# Designing a minibinder against Lipoprotein

Target sequence (Lipoprotein, possibly one domain of it): MAEPLSDEVTITLQALLTGAHPVSGALRAQMPYTRVTGRCGCGCVTVDLTVERNQVPPAPAHGNPAADAWYVVPEDAGVMVFTKDGYLSLLEIYSASSEPITNWPEPRFVER

Starting binder: SLEEKRARVEELLAEFSDNPEVRERVREVMLRLLEKQGDELTDADIRRMVRRIVRRFTEVAARRAAQ

Backbone model:
Amino acid sequence: MAEPLSDEVTITLQALLTGAHPVSGALRAQMPYTRVTGRCGCGCVTVDLTVERNQVPPAPAHGNPAADAWYVVPEDAGVMVFTKDGYLSLLEIYSASSEPITNWPEPRFVER
Amino acid sequence: SLEEKRARVEELLAEFSDNPEVRERVREVMLRLLEKQGDELTDADIRRMVRRIVRRFTEVAARRAAQ
Repeated sequence: MAEPLSDEVTITLQALLTGAHPVSGALRAQMPYTRVTGRCGCGCVTVDLTVERNQVPPAPAHGNPAADAWYVVPEDAGVMVFTKDGYLSLLEIYSASSEPITNWPEPRFVER
Repeated sequence: SLEEKRARVEELLAEFSDNPEVRERVREVMLRLLEKQGDELTDADIRRMVRRIVRRFTEVAARRAAQ
């Protein structure tokens, strides 16, 4: 079942997609039309995303991940956002350990 | 193909890291992502991802060794 973006997913995407780059702006414009359509079976907070493509144009050509960040608080974790055909498709979190990450890190703790 | 992209990950791991624990963990992350997004990842995307994830995991390993 498709669900709206949670506050945490919204905040995480906004932090990853900050700035004036046209790709970031196009992907931010997709967020109101984006739903969560899948979750990781491993227990982590990774989510599959689906955009209502008839409501908003795709982002200009870009590589994947479209944006990423690294966090050291509360634990070492990477966050990446991916696109398919120029539309948001996956917000992935991963760590150096095998343990699932069950909360999105706060954006203020990002390292570049 | 998926098999070709998996082989590319192995080549890149050998290029970027001589730490077996780092290589194994990066491999696990990359294989999972290839299963989910493989058709959307170019060779350049894969190289950039492997290099960046190796760098981060190497930094984690270095901190653990210093403690």

All structures and binding effects here are computed predictions, not experimental findings.

## The binder's outer surface

Problem: What do Glu10Asp and Arg55Glu do to the binder? Neither original residue steadily touches the target.

Solution: Predicted binding is about the same, so the starting design stays. Neither replacement makes a steady contact either, which probably explains why even a charge reversal is tolerated.

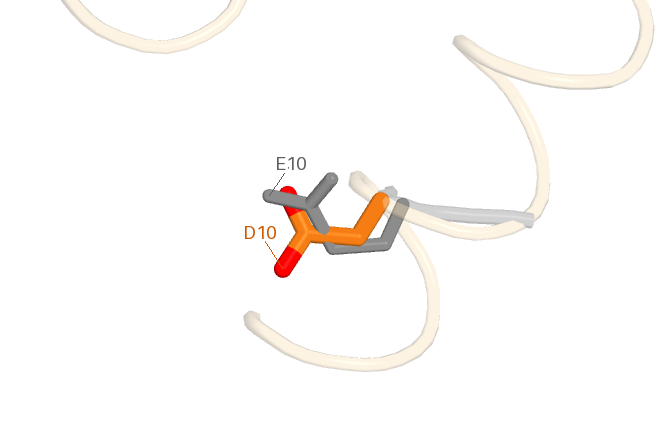
Glu10Asp, with the old side chain gray and the new one orange; target residues, blue in these close-ups, are too distant to appear. Throughout, dashed lines are the polar contacts of just the one model drawn; a bond that most other predictions lack is treated as absent in the text.

## The helices against the target's strands

Problem: How do Glu40Gln, Arg56Lys and Phe57Tyr fare? Binder Glu40 lies against target Lys84, near the like-charged Asp85. Binder Arg56 touches target Trp70, while Phe57 contacts target Trp70, Tyr94, Ser95 and Ala96.

Solution: This mutant is predicted to bind far more weakly. Yet binder Lys56 gains a salt bridge to target Glu111, and Tyr57 hydrogen-bonds to the backbone of target Ser95. The contacts do not explain the loss.

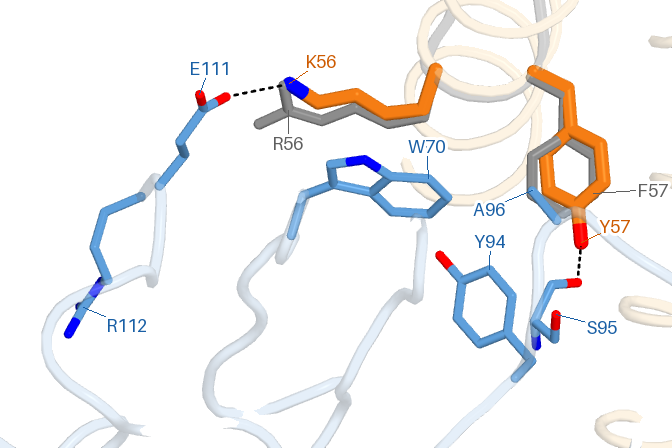
Phe57Tyr and Arg56Lys with target Trp70, Tyr94, Ser95, Ala96 and Glu111.

Problem: What follows from Arg32Tyr, Lys36Tyr and Arg56Lys? Binder Arg32 and Lys36 both form salt bridges with target Glu92. Lys36 also touches target Leu90, and Arg56 target Trp70.

Solution: The predicted effect is negative. Binder Tyr32 rests against target Glu92, Tyr36 has no steady partner, and Lys56 stays on target Trp70. Removing both positive charges from the acid plausibly contributes.

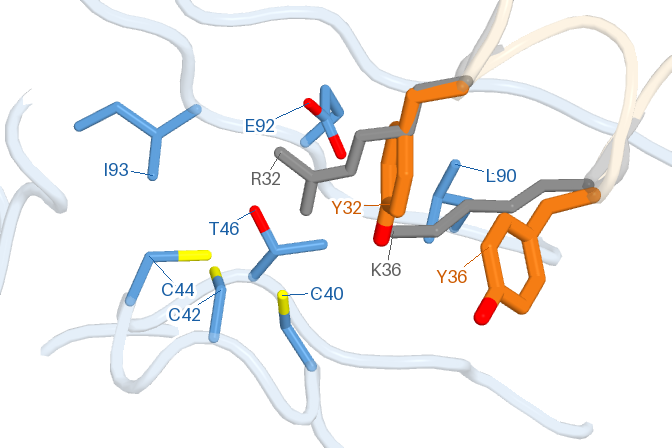
Arg32Tyr and Lys36Tyr near target Leu90, Glu92 and Ile93.

Problem: What about Leu33Ile, Gln37Met and Arg56His? Binder Leu33 touches target Met80, Phe82 and Glu92. Gln37 lies on target Phe82 and Leu90 and hydrogen-bonds to Ser89, while Arg56 meets target Trp70.

Solution: The mutant is predicted to bind more tightly and becomes the best design so far. Binder Met37 covers target Phe82, Ser89 and Leu90, and His56 keeps target Trp70. Target Met80 now meets binder Ile53 instead of position 33. Methionine may suit this greasy patch better than an amide, though no edit is isolated.

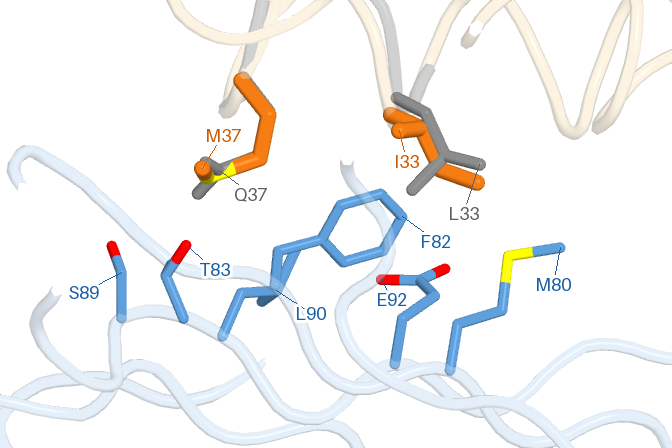
Gln37Met and Leu33Ile with target Met80, Phe82, Ser89, Leu90 and Glu92.

Problem: How does the binder respond to Arg25Asn and Lys36Tyr? Arg25 hydrogen-bonds to the target backbone at Ser95 and Ser97 and touches Ala96. Lys36 meets target Leu90 and Glu92.

Solution: Weaker binding is predicted. Binder Asn25 bonds only to the backbone of target Ala96, and Tyr36 keeps target Leu90 without the salt bridge. Asparagine is probably too short to span the loop as arginine does, but either edit could matter.

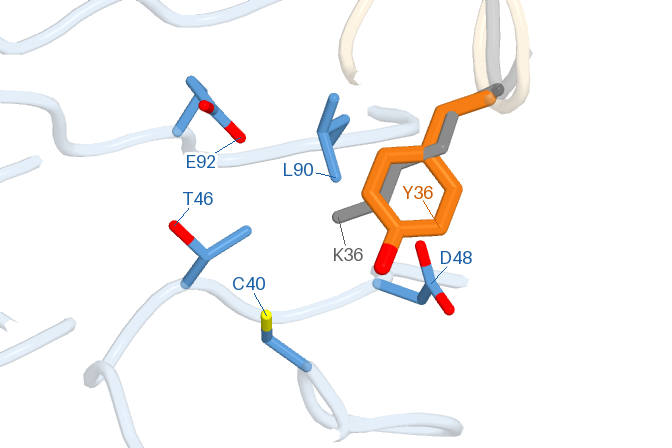
Lys36Tyr near target Asp48, Leu90 and Glu92.

Problem: What happens with Lys36Arg, Glu40Ser and Phe57Trp? Binder Lys36 pairs with target Glu92, Glu40 bonds through its backbone to target Asn64, and Phe57 sits between target Trp70 and Tyr94.

Solution: The predicted effect is strongly negative. Binder Arg36 switches to target Asp48, Ser40 loses target Asn64, and Trp57 loses target Trp70. Binder Met49 also leaves target Pro65 and Met80, suggesting a wider disturbance of the fit.

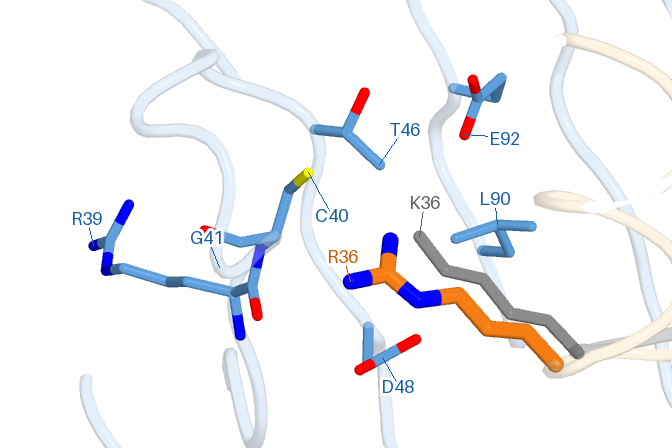
Lys36Arg with target Arg39, Asp48, Leu90 and Glu92.

Problem: What do Val29Ile and Met37Phe bring? Binder Val29 touches target Tyr94, and Met37 lies over target Phe82, Ser89 and Leu90.

Solution: This pair is predicted to bind more weakly. Both keep their partners, and Phe37 adds target Thr83, but binder Arg32 and Glu40 lose hydrogen bonds to target Ile93 and Asn64. The extra bulk may displace neighbouring residues.

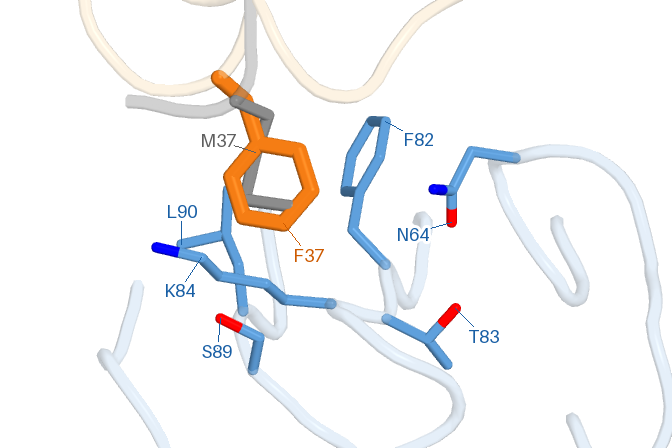
Met37Phe with target Phe82, Thr83, Ser89 and Leu90.

Problem: How do Arg25Ala, Met49Arg and Val60Ile work together? Binder Arg25 holds the target backbone at Ser95 and Ser97. Met49 covers target Pro65, Met80 and Phe82, and Val60 touches target Asp76 and Ala96.

Solution: Their predicted effect is negative. Binder Ala25 has no steady contact, Arg49 gains a salt bridge to target Asp68 but leaves Phe82, and Ile60 trades target Ala96 for Trp70. The new bridge apparently cannot offset the lost hydrogen bonds and packing.

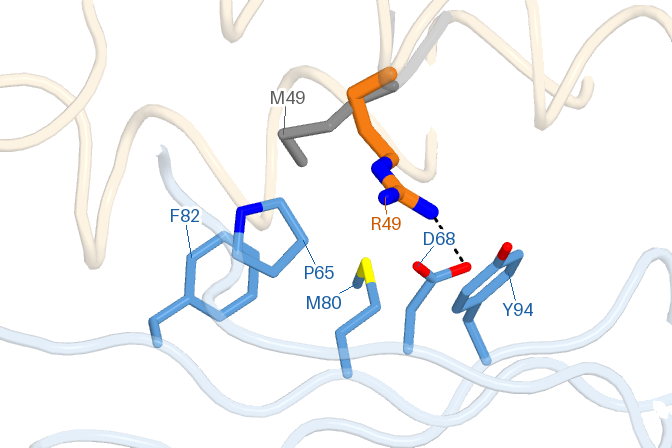
Met49Arg with target Pro65, Asp68, Met80 and Phe82.

Problem: What comes of Val29Leu, Arg32Lys and Phe57Tyr? Binder Val29 and Phe57 share target Tyr94, with Phe57 also on Trp70. Arg32 engages target Glu92 and the Ile93 backbone.

Solution: The mutant is expected to bind more weakly. Binder Leu29 stays on target Tyr94, and Lys32 keeps the salt bridge but loses the backbone bond. Tyr57 bonds to target Ser95 and leaves Trp70. Even chemically similar replacements may upset a close fit.

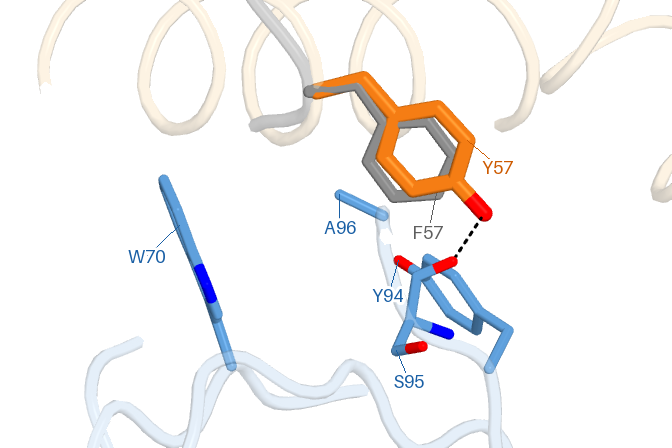
Phe57Tyr with target Trp70, Tyr94, Ser95 and Ala96.

## The connecting loop and its flanking helices

Problem: What is the effect of Lys36Pro, Glu40Arg and Phe57Leu? Binder Lys36 contacts target Leu90 and Glu92, Glu40 sits near target Asp85, and Phe57 spans target Trp70, Tyr94, Ser95 and Ala96.

Solution: Predicted binding is essentially unchanged, and the edits are not kept. Binder Pro36 swaps its contacts for a backbone bond to target Lys84, Arg40 pairs with target Asp85, and Leu57 retains target Tyr94 and Ala96. Gains may balance losses, but neither Lys36 nor a ring at 57 appears indispensable.

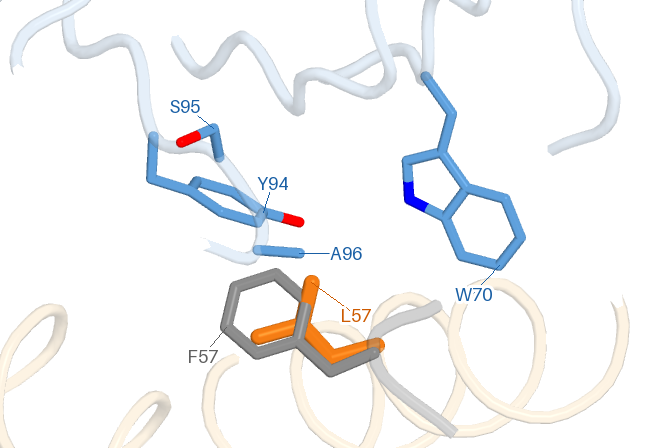
Phe57Leu with target Trp70, Tyr94, Ser95 and Ala96.

Problem: How do Val29Glu and Glu40Ile fare? Binder Val29 rests on target Tyr94, while Glu40 contacts target Asn64 and Lys84, close to Asp85.

Solution: The predicted effect is negative. Binder Ile40 removes the repulsion from target Asp85 but loses the Asn64 bond. Glu29 brings a negative charge near target Glu92, probably a poor match.

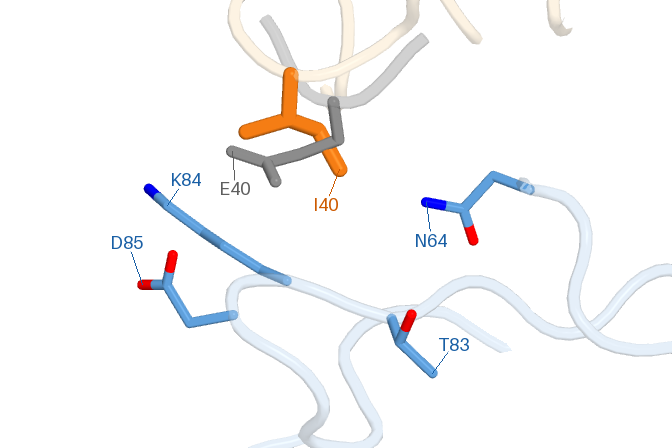
Glu40Ile near target Asn64, Lys84 and Asp85.

Problem: What about Asp45Asn and Ile53Ala? Binder Asp45 touches target Asn64 and bonds to its backbone. Ile53 contacts target Met80 and Tyr94.

Solution: This mutant is predicted to bind more weakly. Binder Asn45 keeps its contacts, whereas Ala53 only grazes target Tyr94, and Arg48 shifts from target Asn64 to Asp68. A gap in the hydrophobic centre is a likely contributor.

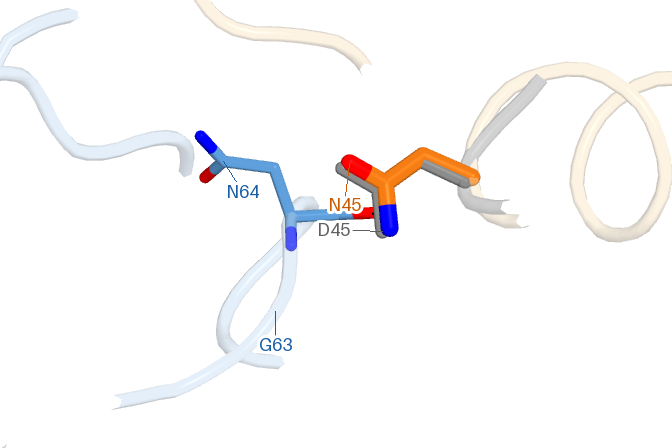
Asp45Asn beside target Gly63 and Asn64.

Problem: What do Met49Phe, Phe57Trp and Arg63Asn change? Binder Met49 covers target Pro65, Met80 and Phe82. Phe57 lies between target Trp70 and Tyr94, and Arg63 pairs with target Asp76.

Solution: Binding is predicted to weaken. Binder Phe49 reaches target Asp68 and Tyr94 but leaves Phe82. Trp57 trades target Trp70 for a bond to the Asp76 backbone, and Asn63 has no steady partner. Crowding and the lost salt bridge may both contribute.

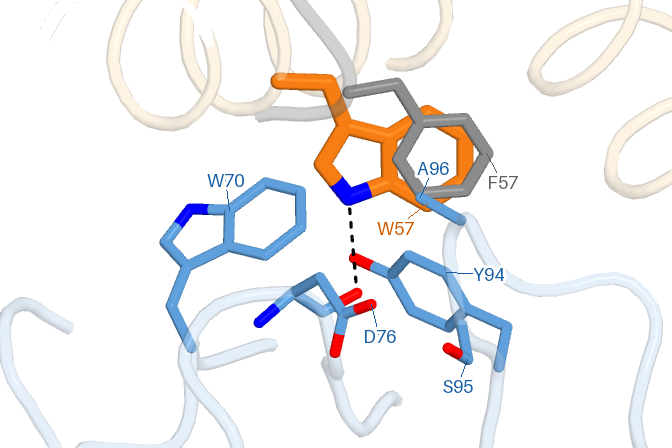
Phe57Trp with target Trp70, Asp76, Tyr94, Ser95 and Ala96.

Problem: What follows from Glu40Tyr and Glu59Arg? Binder Glu40 contacts target Asn64 and Lys84, near Asp85, while Glu59 has no steady partner.

Solution: The predicted effect is positive, making this the best design so far. Binder Tyr40 keeps both contacts without the repulsion, and Arg59 pairs with target Glu111. Shedding two acids may suit these acidic surroundings. Other mutants removed the acid at 40 without a gain, however, so the credit remains unassigned.

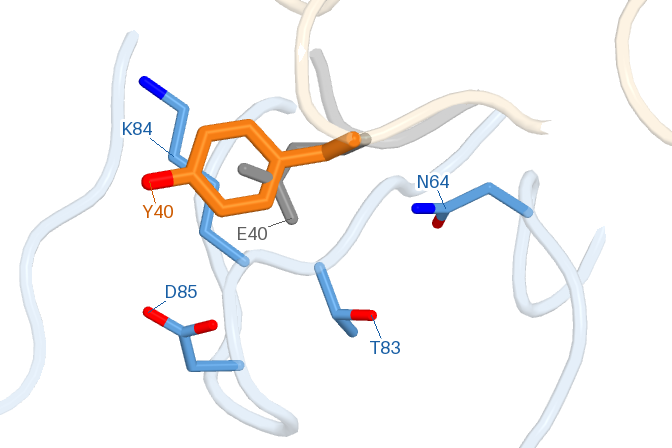
Glu40Tyr with target Asn64, Lys84 and Asp85.

## Around the target's Trp70 and Tyr94

Problem: How does the binder take Glu10Asp and Phe57Met? Glu10 has no steady contact, and Phe57 touches target Trp70, Tyr94, Ser95 and Ala96.

Solution: The mutant is predicted to bind more tightly and is now the best design so far. Binder Met57 keeps target Tyr94 and Ala96, while His56 gains target Ala77 and the Glu75 backbone. Binder Arg59 and Arg63 lose their bridges to target Glu111 and Asp76. Since Asp10 again touches nothing steadily, Met57 is the likelier cause, perhaps because a flexible chain lets its neighbour settle.

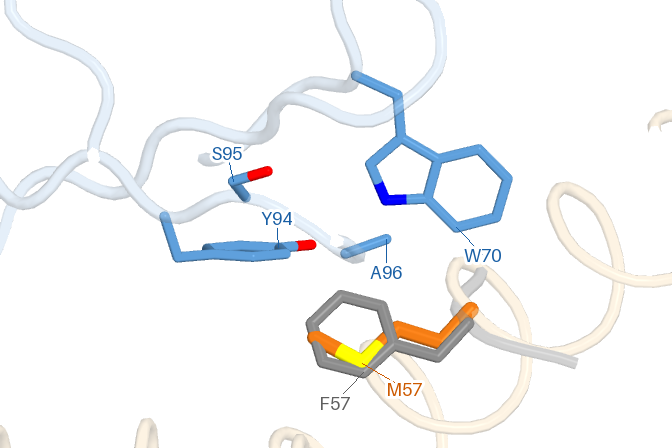
Phe57Met with target Trp70, Tyr94, Ser95 and Ala96.

Problem: What happens with Arg25Gln, Arg48Asp and Arg52His? The binder's arginines engage, respectively, the target backbone at Ser95 and Ser97, the Asn64 backbone, and Asp68 through a salt bridge.

Solution: Much weaker binding is predicted. Binder Gln25 bonds to target Ala96 instead, Asp48 loses contact, and His52 replaces the bridge with hydrogen bonds to target Asp68 and Trp70. Losing so much reach and positive charge together is probably costly.

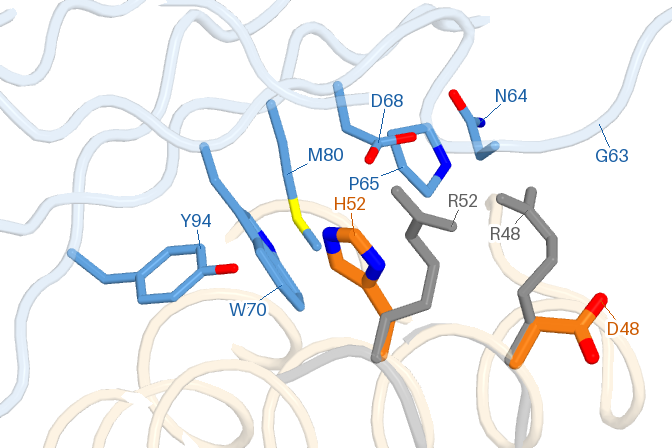
Arg52His and Arg48Asp near target Asn64, Asp68 and Trp70.

Problem: What do Lys36Glu and Arg55Gln do? Binder Lys36 now pairs with target Asp48 and touches Leu90, while Arg55 just brushes target Trp70.

Solution: The predicted effect is negative. Binder Gln55 settles against target Trp70, but Glu36 places an acid beside target Asp48. Turning attraction into repulsion is the likelier cause.

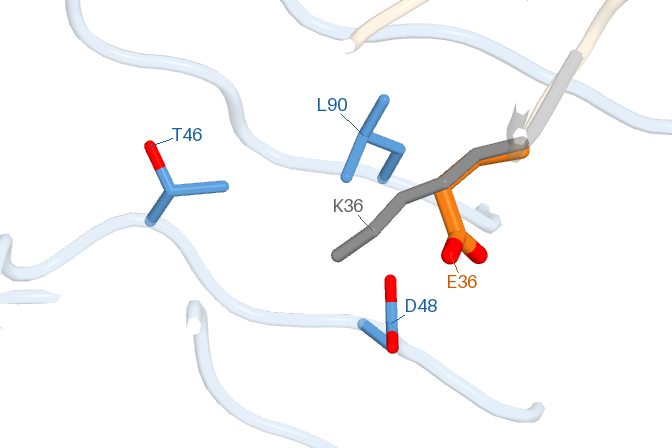
Lys36Glu near target Thr46, Asp48 and Leu90.

Problem: How do Arg48Gln and Arg59Leu fare? Binder Arg48 bonds to the backbone of target Asn64, and Arg59 now rests on target Trp70.

Solution: This mutant is predicted to bind more weakly. Binder Leu59 keeps target Trp70, but Gln48 has no steady contact, and binder His56 and Arg63 release target Glu75. The loss of these polar contacts may be responsible.

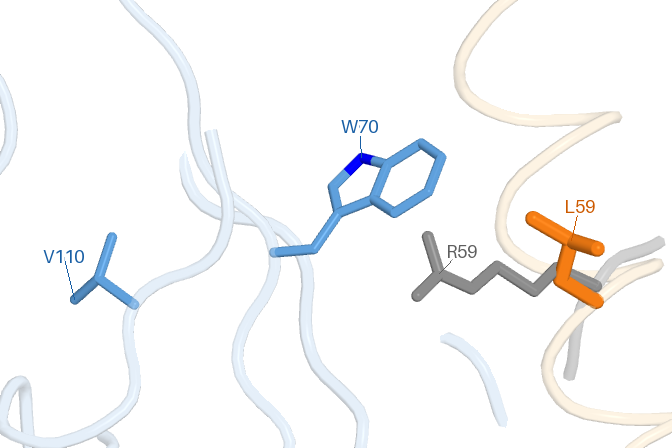
Arg59Leu near target Trp70 and Val110.

Problem: What comes of Val29Ile and Ile53Leu? Both original binder residues touch target Tyr94, and Ile53 also touches target Met80.

Solution: The predicted effect is negative. Both replacements keep target Tyr94, but Leu53 loses target Met80, and binder His56 loses target Glu75 and Ala77. Side-chain shape seems to matter here as well as hydrophobicity.

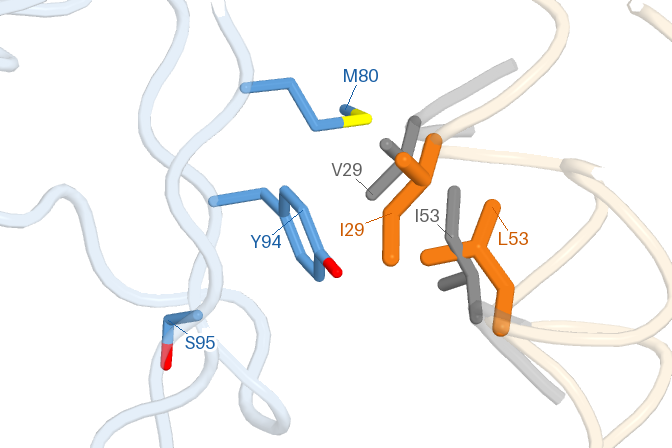
Ile53Leu and Val29Ile near target Met80, Tyr94 and Ser95.

## What the target wants

The best design overall carries Glu10Asp, Leu33Ile, Gln37Met, Glu40Tyr, Arg56His, Phe57Met and Glu59Arg. It is predicted to bind far more tightly than the starting binder, with a confidently modelled interface.

Final binder: SLEEKRARVDELLAEFSDNPEVRERVREVMLRILEKMGDYLTDADIRRMVRRIVRHMTRVAARRAAQ

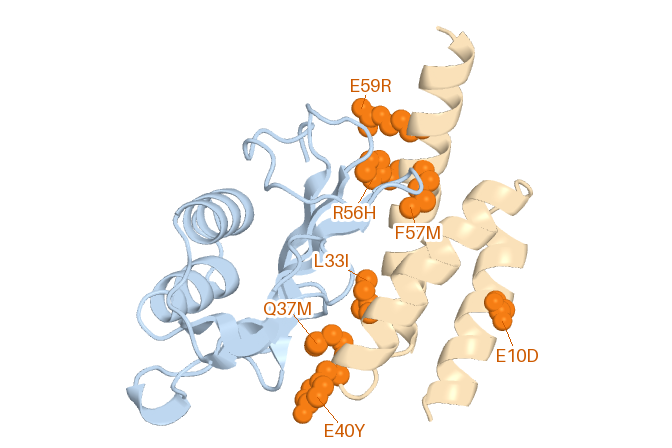
The final complex, with the target pale blue, the binder pale orange and side chains that differ from the start as orange spheres.

Because the edits came in groups, preferences at single positions are inferences. The predictions favor a centre of moderately sized hydrophobic side chains. Binder Ile33, Met37, Leu41 and Met49 gather around target Phe82, while Val29, Ile53 and Met57 meet target Tyr94.

Around this centre, they favor long, positive side chains. Binder Arg25 and Arg48 reach the target backbone, and Arg32, Lys36, Arg52, Arg63 and Arg64 pair with target Glu92, Asp48, Asp68, Glu75 and Asp76, respectively. Rings fit at the edges, with binder Tyr40 against target Lys84, and His56 joining Arg59 on target Trp70.

The predictions argue against acids at binder positions 29, 36 and 48, shorter side chains at 25 and 53, aromatic rings at 37 and 49, and tyrosine or tryptophan at 57. They also give little reason to add a hydrogen bond or salt bridge at the expense of the central fit.